# A minibinder on the helical face of dihydroneopterin aldolase

The binder covers a patch of dihydroneopterin aldolase from Candidatus Bathyarchaeota: a helix with hydrophobic side chains flanked by charges, the end of a neighbouring helix, a short strand and a loop tyrosine.

Target sequence: MGRIDPAKKYFDPSITDRERAIFEGGITLGAIYHQFVGIPITKNKKLAKILEKVITETMKIQPYKTDVKVRINLKKLKKSGKTPYSYETLKGEHLDVKVKTSYGKAKAILRMRYIPKLNYTLMYVEKVTPKKP

Starting binder, 68 residues: SEELEELLSKFKDDKARKLVKIIMAAIEEGDEEKLTEALRKAAQELGGDKELMKELFKFVAEQMKKHQ

Structure prediction before any mutation:
């Protein structure tokens, strides 16, 4: 990261590189959810792979992203065949996302995945380095 | 096609309409790389327009089924 950050002056001066890396990853998780949840999907594995790549490439362009990995879990889709043309919609429970960010010397790994015990698609910080201020 | 023209009528922007035509061509050709890139660009153009996103991906799903 050798880039000047002209937006830094708008942030609270106490915000650390760790906090910034986390924040930037959270933006990406939220963007993925809100832009893509609700689009039609089928059990077509080709379409699912294309969607994974579209989401990944769309989100990698955002600042401070060093990696974005998206998997769409088709196992929770019902059998296509309620009618010949029925479609399901992409839901949070289908998504398994890992986002890596870097800001200054800080790096963060964030996840979005379905947690069966919570019955909820959780967005959370999996890891941040360096471990402490 | 009639389905393509119906979808195109929902887009006001010439850039987006050109991308939709590229998407259809990629599906007809079976060119997954071309399709992925065109969809990526279309998603960027449509970012906040949830209804157009749904219509676009519905069209793609339908057309890919026809070209199986």
């Amino acid at each position: 990261m050798g880039r000047i950050d002209p937006a830094k002056k708008y942030f609270d001066p106490s915000i650390t590189d760790r906090e910034r890396a986390i924040f930037e990853g959270g933006i990406t998780l939220g963007a993925i959810y809100h832009q893509f949840v609700g689009i039609p999907i089928t059990k077509n594995k080709k379409l699912a792979k294309i969607l994974e790549k579209v989401i990944t490439e769309t989100m990698k362009i955002q600042p401070y992203k060093t990696d974005v990995k998206v998997r769409i879990n088709l196992k929770k889709l019902k059998k296509s065949g309620k009618t010949p043309y029925s479609y399901e919609t992409l839901k949070g429970e289908h998504l398994d996302v890992k986002v890596k960010t870097s800001y200054g010397k800080a790096k963060a790994i964030l996840r979005m995945r379905y947690i069966p015990k919570l019955n909820y698609t959780l967005m959370y910080v999996e890891k941040v380095t360096p471990k402490k201020p | 096609s009639e389905e393509l023209e119906e979808l195109l009528s929902k887009f006001k922007d010439d850039k987006a309409r050109k991308l939709v035509k590229i998407i259809m061509a990629a599906i007809e050709e079976g060119d997954e790389e071309k399709l992925t890139e065109a969809l990526r660009k279309a998603a960027q153009e449509l970012g906040g327009d949830k209804e157009l996103m749904k219509e676009l991906f519905k069209f793609v799903a339908e057309q890919m089924k026809k070209h199986q």

Binder helix 3 follows the target from Lys46 to Glu57, while helix 4 reaches target His34 to Ile39, Leu51 and Tyr87. Each candidate is made from, and compared with, the best design so far, called the template. All structures, and every gain, loss or tie, are computed rather than measured.

## The hydrophobic centre and its rim

The model says p.Leu35Phe + p.Leu39Gln greatly weakens the interface. The binder's leucines originally rest against target Ile50 and Val54, and the candidate has no reliable placement. Added bulk or a polar amide could each disturb this nonpolar fit.

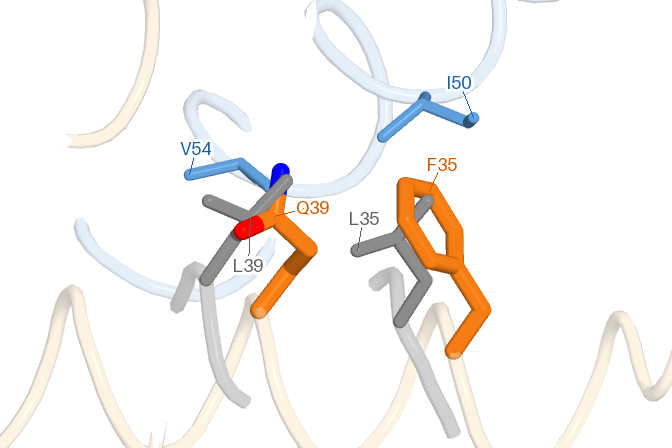
Binder p.Leu35Phe + p.Leu39Gln near target Ile50 and Val54, with old side chains gray, new ones orange and target residues blue. Dashes in these pictures mark polar contacts in a single prediction; the text goes by what most predictions agree on, which may be fewer bonds.

For p.Gln44Asn + p.Phe57Arg, predicted affinity is far lower, and the docking is again uncertain. Binder Gln44 only grazes target Thr58 and Ile61, but binder Phe57 lies against target Ile39 and Leu51, where a charge is probably costly.

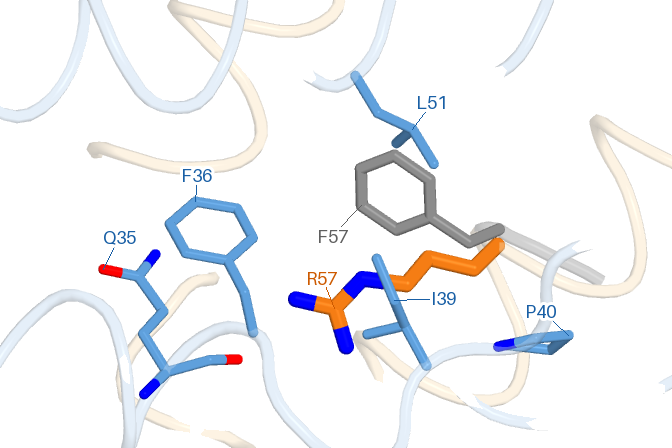
Binder p.Phe57Arg, laid onto the template's pose, near target Ile39, Pro40 and Leu51.

The p.Thr36Leu + p.Phe57Leu + p.Gln68Trp candidate is expected to bind much less tightly. Binder Leu36 still meets target Lys53, and binder Trp68 gains target Lys46 and Ile50. However, binder Leu57 trades target Ile39 and Leu51 for Phe36, and binder Ala43 and Lys50 lose their hydrogen bonds to the target. Leucine may fill the ring's space poorly.

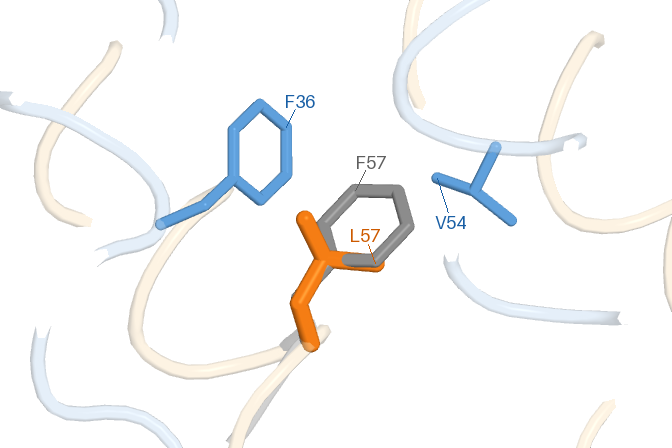
Binder p.Phe57Leu near target Phe36 and Val54, with the old binder laid onto the new pose.

According to the model, p.Thr36Val + p.Arg40Gln strengthens the interface. Valine replaces threonine's hydroxyl with a methyl, and binder position 36 now touches target Ile50 and Val54 as well as Lys53. Binder Gln40 keeps target Glu57 and adds Thr58, while binder Phe57 gains target Pro40. Better nonpolar coverage is a plausible cause, though neither mutation is tested alone. This candidate becomes the template.

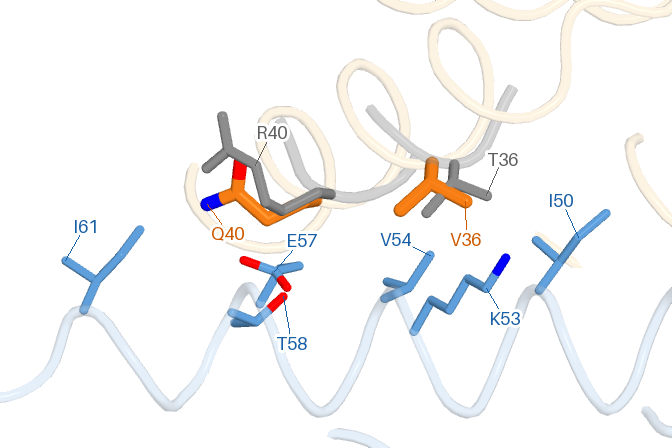
Binder p.Thr36Val + p.Arg40Gln near target Ile50, Lys53, Val54, Glu57 and Thr58.

## Along binder helix 3

With p.Leu35Trp + p.Lys58Val, computed affinity falls steeply. Binder Trp35 meets target Leu47 instead of Ile50, and binder position 58 leaves target Tyr87. The pose shifts, breaking the salt bridge between binder Glu32 and target Lys53. The indole may be too large here.

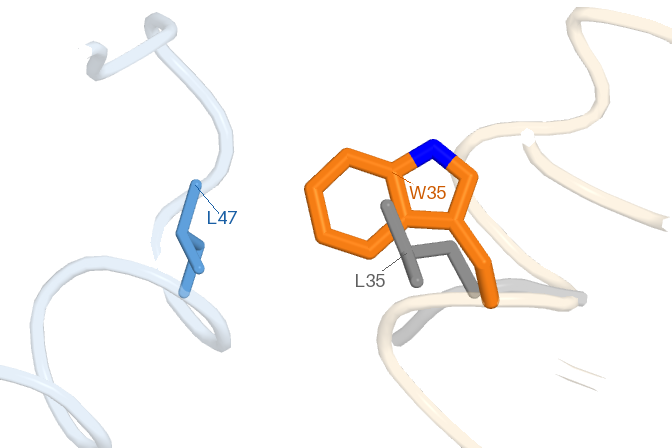
Binder p.Leu35Trp near target Leu47, with the old binder laid onto the new pose.

The p.Leu39Asp + p.Ala43Asn candidate is predicted to bind far more weakly. No dependable pose emerges. Both mutations put polar groups where the binder meets nonpolar side chains, target Val54 and Phe36 respectively, and shedding water there is likely expensive.

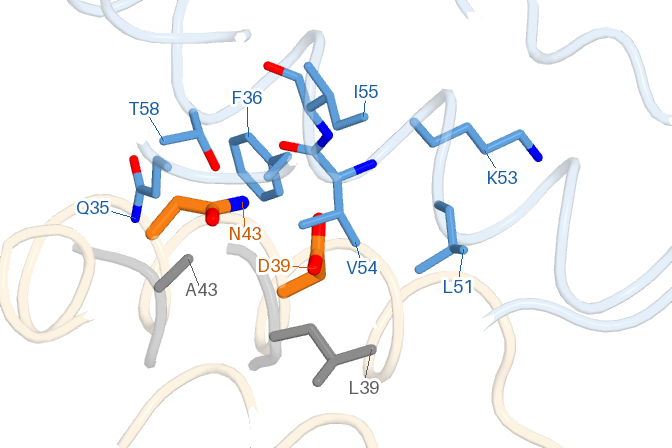
Binder p.Leu39Asp + p.Ala43Asn, laid onto the template's pose, near target Gln35, Phe36 and Val54.

In the model, p.Glu32Met + p.Gln44Ala weakens the interface severely. Binder Met32 only brushes target Ile50 and cannot form the salt bridge to target Lys53. Binder Ala44 loses glutamine's light touch on target Thr58 and Ile61. How the penalty divides is unclear.

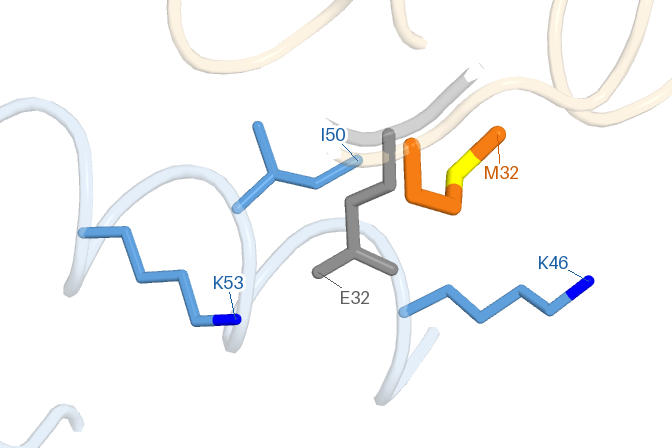
Binder p.Glu32Met near target Lys46, Ile50 and Lys53.

For p.Leu39Asp + p.Glu62Ala, expected affinity is much lower, with no trustworthy docking. The mutations replace the binder side chains that meet target Val54 and Tyr87. Every polar replacement of binder Leu39 accompanies an uncertain pose, suggesting a need for hydrocarbon there.

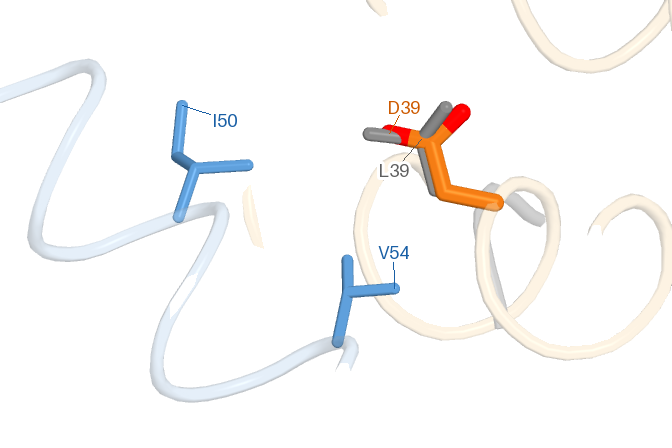
Binder p.Leu39Asp near target Ile50 and Val54.

The p.Glu32Lys + p.Ala43Val candidate is predicted to bind about as tightly as the template, which stays in place. Binder Lys32 keeps target Ile50 but loses the salt bridge. Binder Val43 keeps target Phe36 but loses the backbone hydrogen bond to target Gln35. Neither polar link seems indispensable, although the mutations could offset each other.

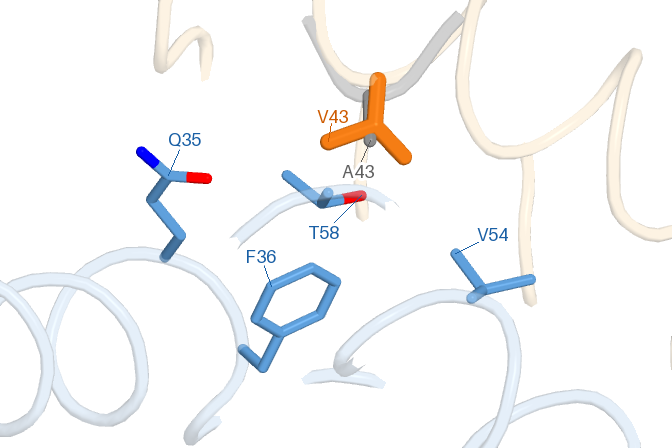
Binder p.Ala43Val near target Gln35 and Phe36.

## The polar flanks and the helix 4 face

The model has p.Gln44Lys + p.Lys50Ile sharply weakening the interface. Binder Lys50 donates a hydrogen bond to the backbone of target His34; isoleucine's side chain cannot, and merely skims target Val37. Binder position 44 swaps faint contact with target Thr58 and Ile61 for Gln35. The lost donor probably contributes.

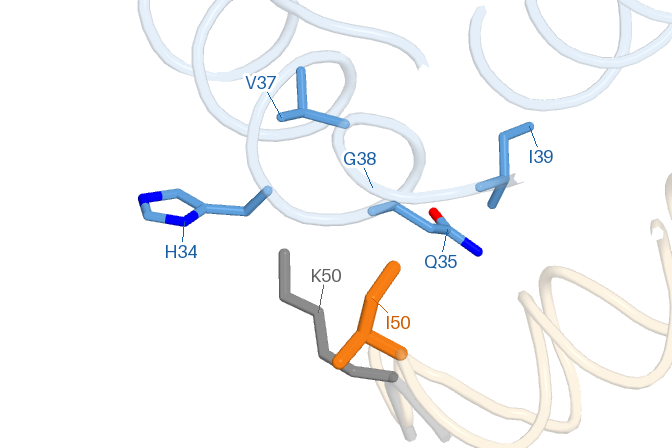
Binder p.Lys50Ile near target His34 and Val37.

With p.Glu32Asp + p.Leu35Phe, predicted affinity is lower, though not drastically. Both binder positions still touch target Ile50, and the shorter acid pairs with target Lys46 instead of Lys53. Binder Phe57 loses target Pro40 and binder Met64 loses target Ile50, perhaps because the new ring crowds the helices.

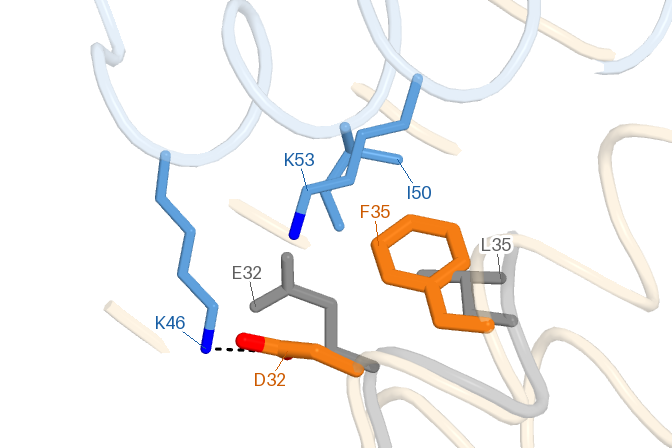
Binder p.Glu32Asp + p.Leu35Phe near target Lys46, Ile50 and Lys53.

The p.Val36Asp + p.Gln44Ile candidate is expected to bind much less tightly. Binder Asp36 takes over the salt bridge to target Lys53 from binder Glu32, while binder Ile44 only grazes target Thr58. The pose moves, and binder positions 36 and 39 both leave target Val54. The new ion pair apparently cannot replace that hydrophobic cover.

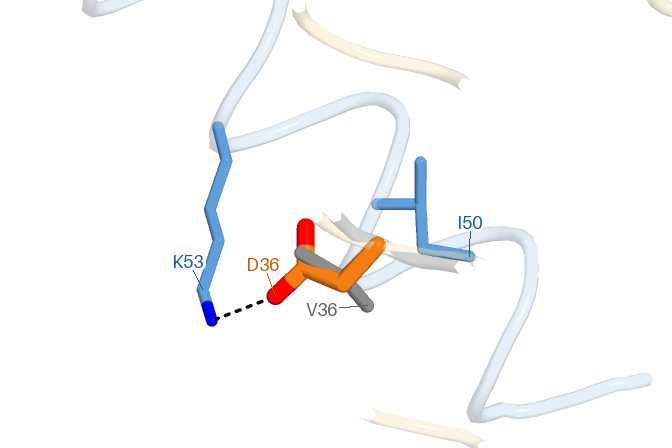
Binder p.Val36Asp near target Ile50 and Lys53, with the old binder laid onto the new pose.

The model says p.Val36Tyr + p.Met53Thr greatly weakens the interface. Binder Tyr36 reaches target Glu57 but leaves Ile50, and binder Glu32 switches from target Lys53 to Lys46. Binder Thr53 retains target Gln35 and Phe36 but loses Ile39. One side chain may be too large and the other too short.

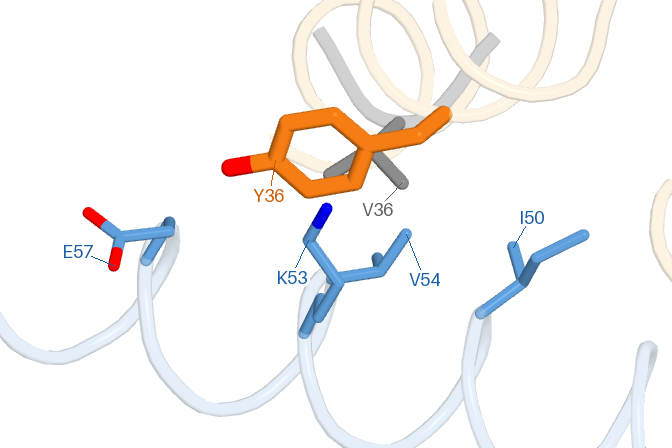
Binder p.Val36Tyr near target Ile50, Lys53, Val54 and Glu57.

For p.Glu32His + p.Met53Trp + p.Gln68Tyr, computed affinity is far lower. Binder His32 leaves target Ile50 and Lys53, and binder Trp53 keeps target Phe36 and Ile39 but loses Gln35. Binder position 68 leans more firmly on target Lys46. Flexible methionine may fit its site better than a rigid ring.

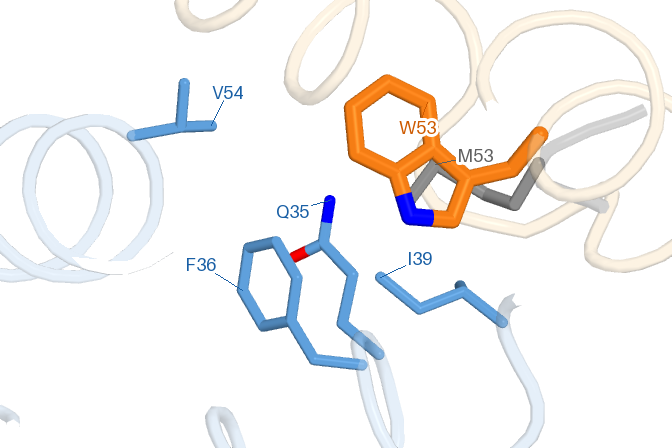
Binder p.Met53Trp near target Gln35, Phe36 and Ile39.

## Around target Glu57, His34 and Tyr87

The p.Gln40Met + p.Lys50Tyr candidate is predicted to bind far more weakly. Binder Met40 preserves the contacts with target Glu57 and Thr58. Binder Tyr50 rests against target His34 without lysine's hydrogen bond, and binder Phe57 loses target Pro40. As with isoleucine, the missing bond is a plausible cause.

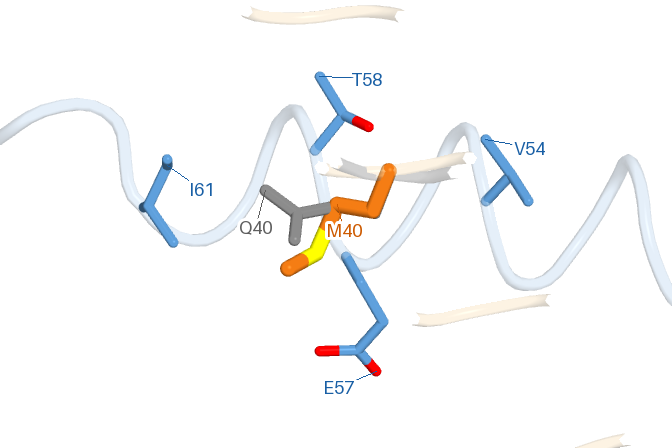
Binder p.Gln40Met near target Glu57 and Thr58.

In the model, p.Gln40Ala + p.Glu62Asp + p.Lys65Glu strengthens the interface. Binder Ala40 keeps target Glu57 and gives up Thr58, while binder Gln44 now hydrogen-bonds to the backbone of both, perhaps using the freed space. Binder Asp62 adds side-chain and backbone hydrogen bonds to the existing contact with target Tyr87. Binder Glu65 brushes target Asn44, where lysine has no steady partner. No mutation can be credited alone, and all three are carried forward.

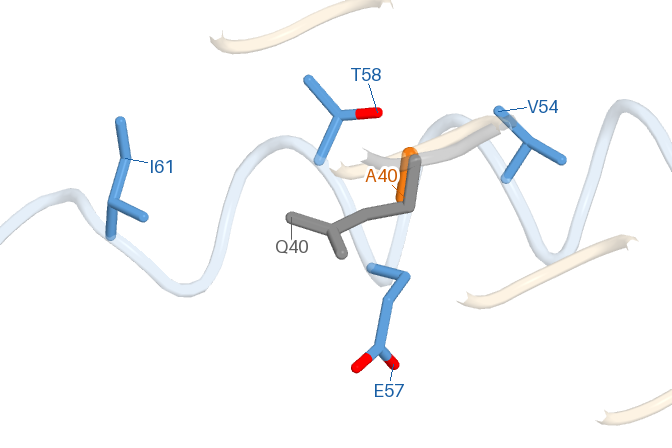
Binder p.Gln40Ala near target Glu57, Thr58 and Ile61.

## What this surface asks of a binder

The best design overall, predicted to bind better than the start and with a confidently modelled interface, is p.Thr36Val + p.Arg40Ala + p.Glu62Asp + p.Lys65Glu.

Final sequence: SEELEELLSKFKDDKARKLVKIIMAAIEEGDEEKLVEALAKAAQELGGDKELMKELFKFVADQMEKHQ

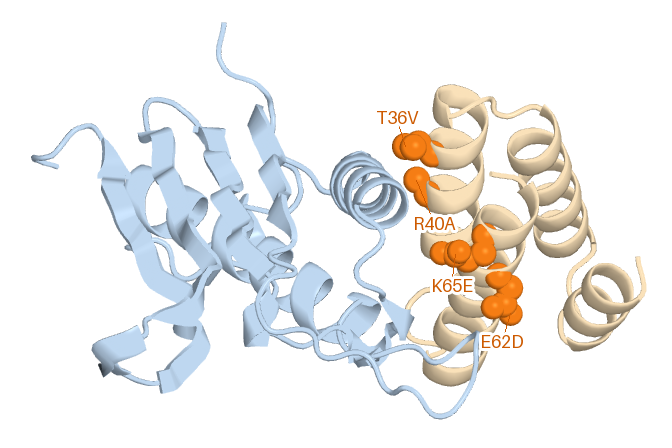
The final complex, with the target pale blue, the binder pale orange and side chains that differ from the start as orange spheres.

The predictions favor modest aliphatic side chains over target Ile50 and Val54, supplied by binder Leu35, Val36 and Leu39. Beside them, binder Phe57 covers target Ile39, Pro40, Leu51 and Val54, binder Met53 meets target Gln35 and Phe36, and binder Met64 meets target Leu47 and Ile50.

At the edges, they favor hydrogen-bonding side chains: binder Lys50 for the backbone of target His34 and Val37, binder Gln44 for that of target Glu57 and Thr58, and binder Asp62 for target Tyr87. Small nonpolar residues suit binder positions 40 and 43, and the charge at binder position 32 appears negotiable.

Because mutations always come in groups, these preferences are inferences. The predictions argue against aromatic rings at binder positions 35, 36 and 53, polar groups at 39, charge at 36 or 57, and replacing binder Gln44, Lys50 or Phe57.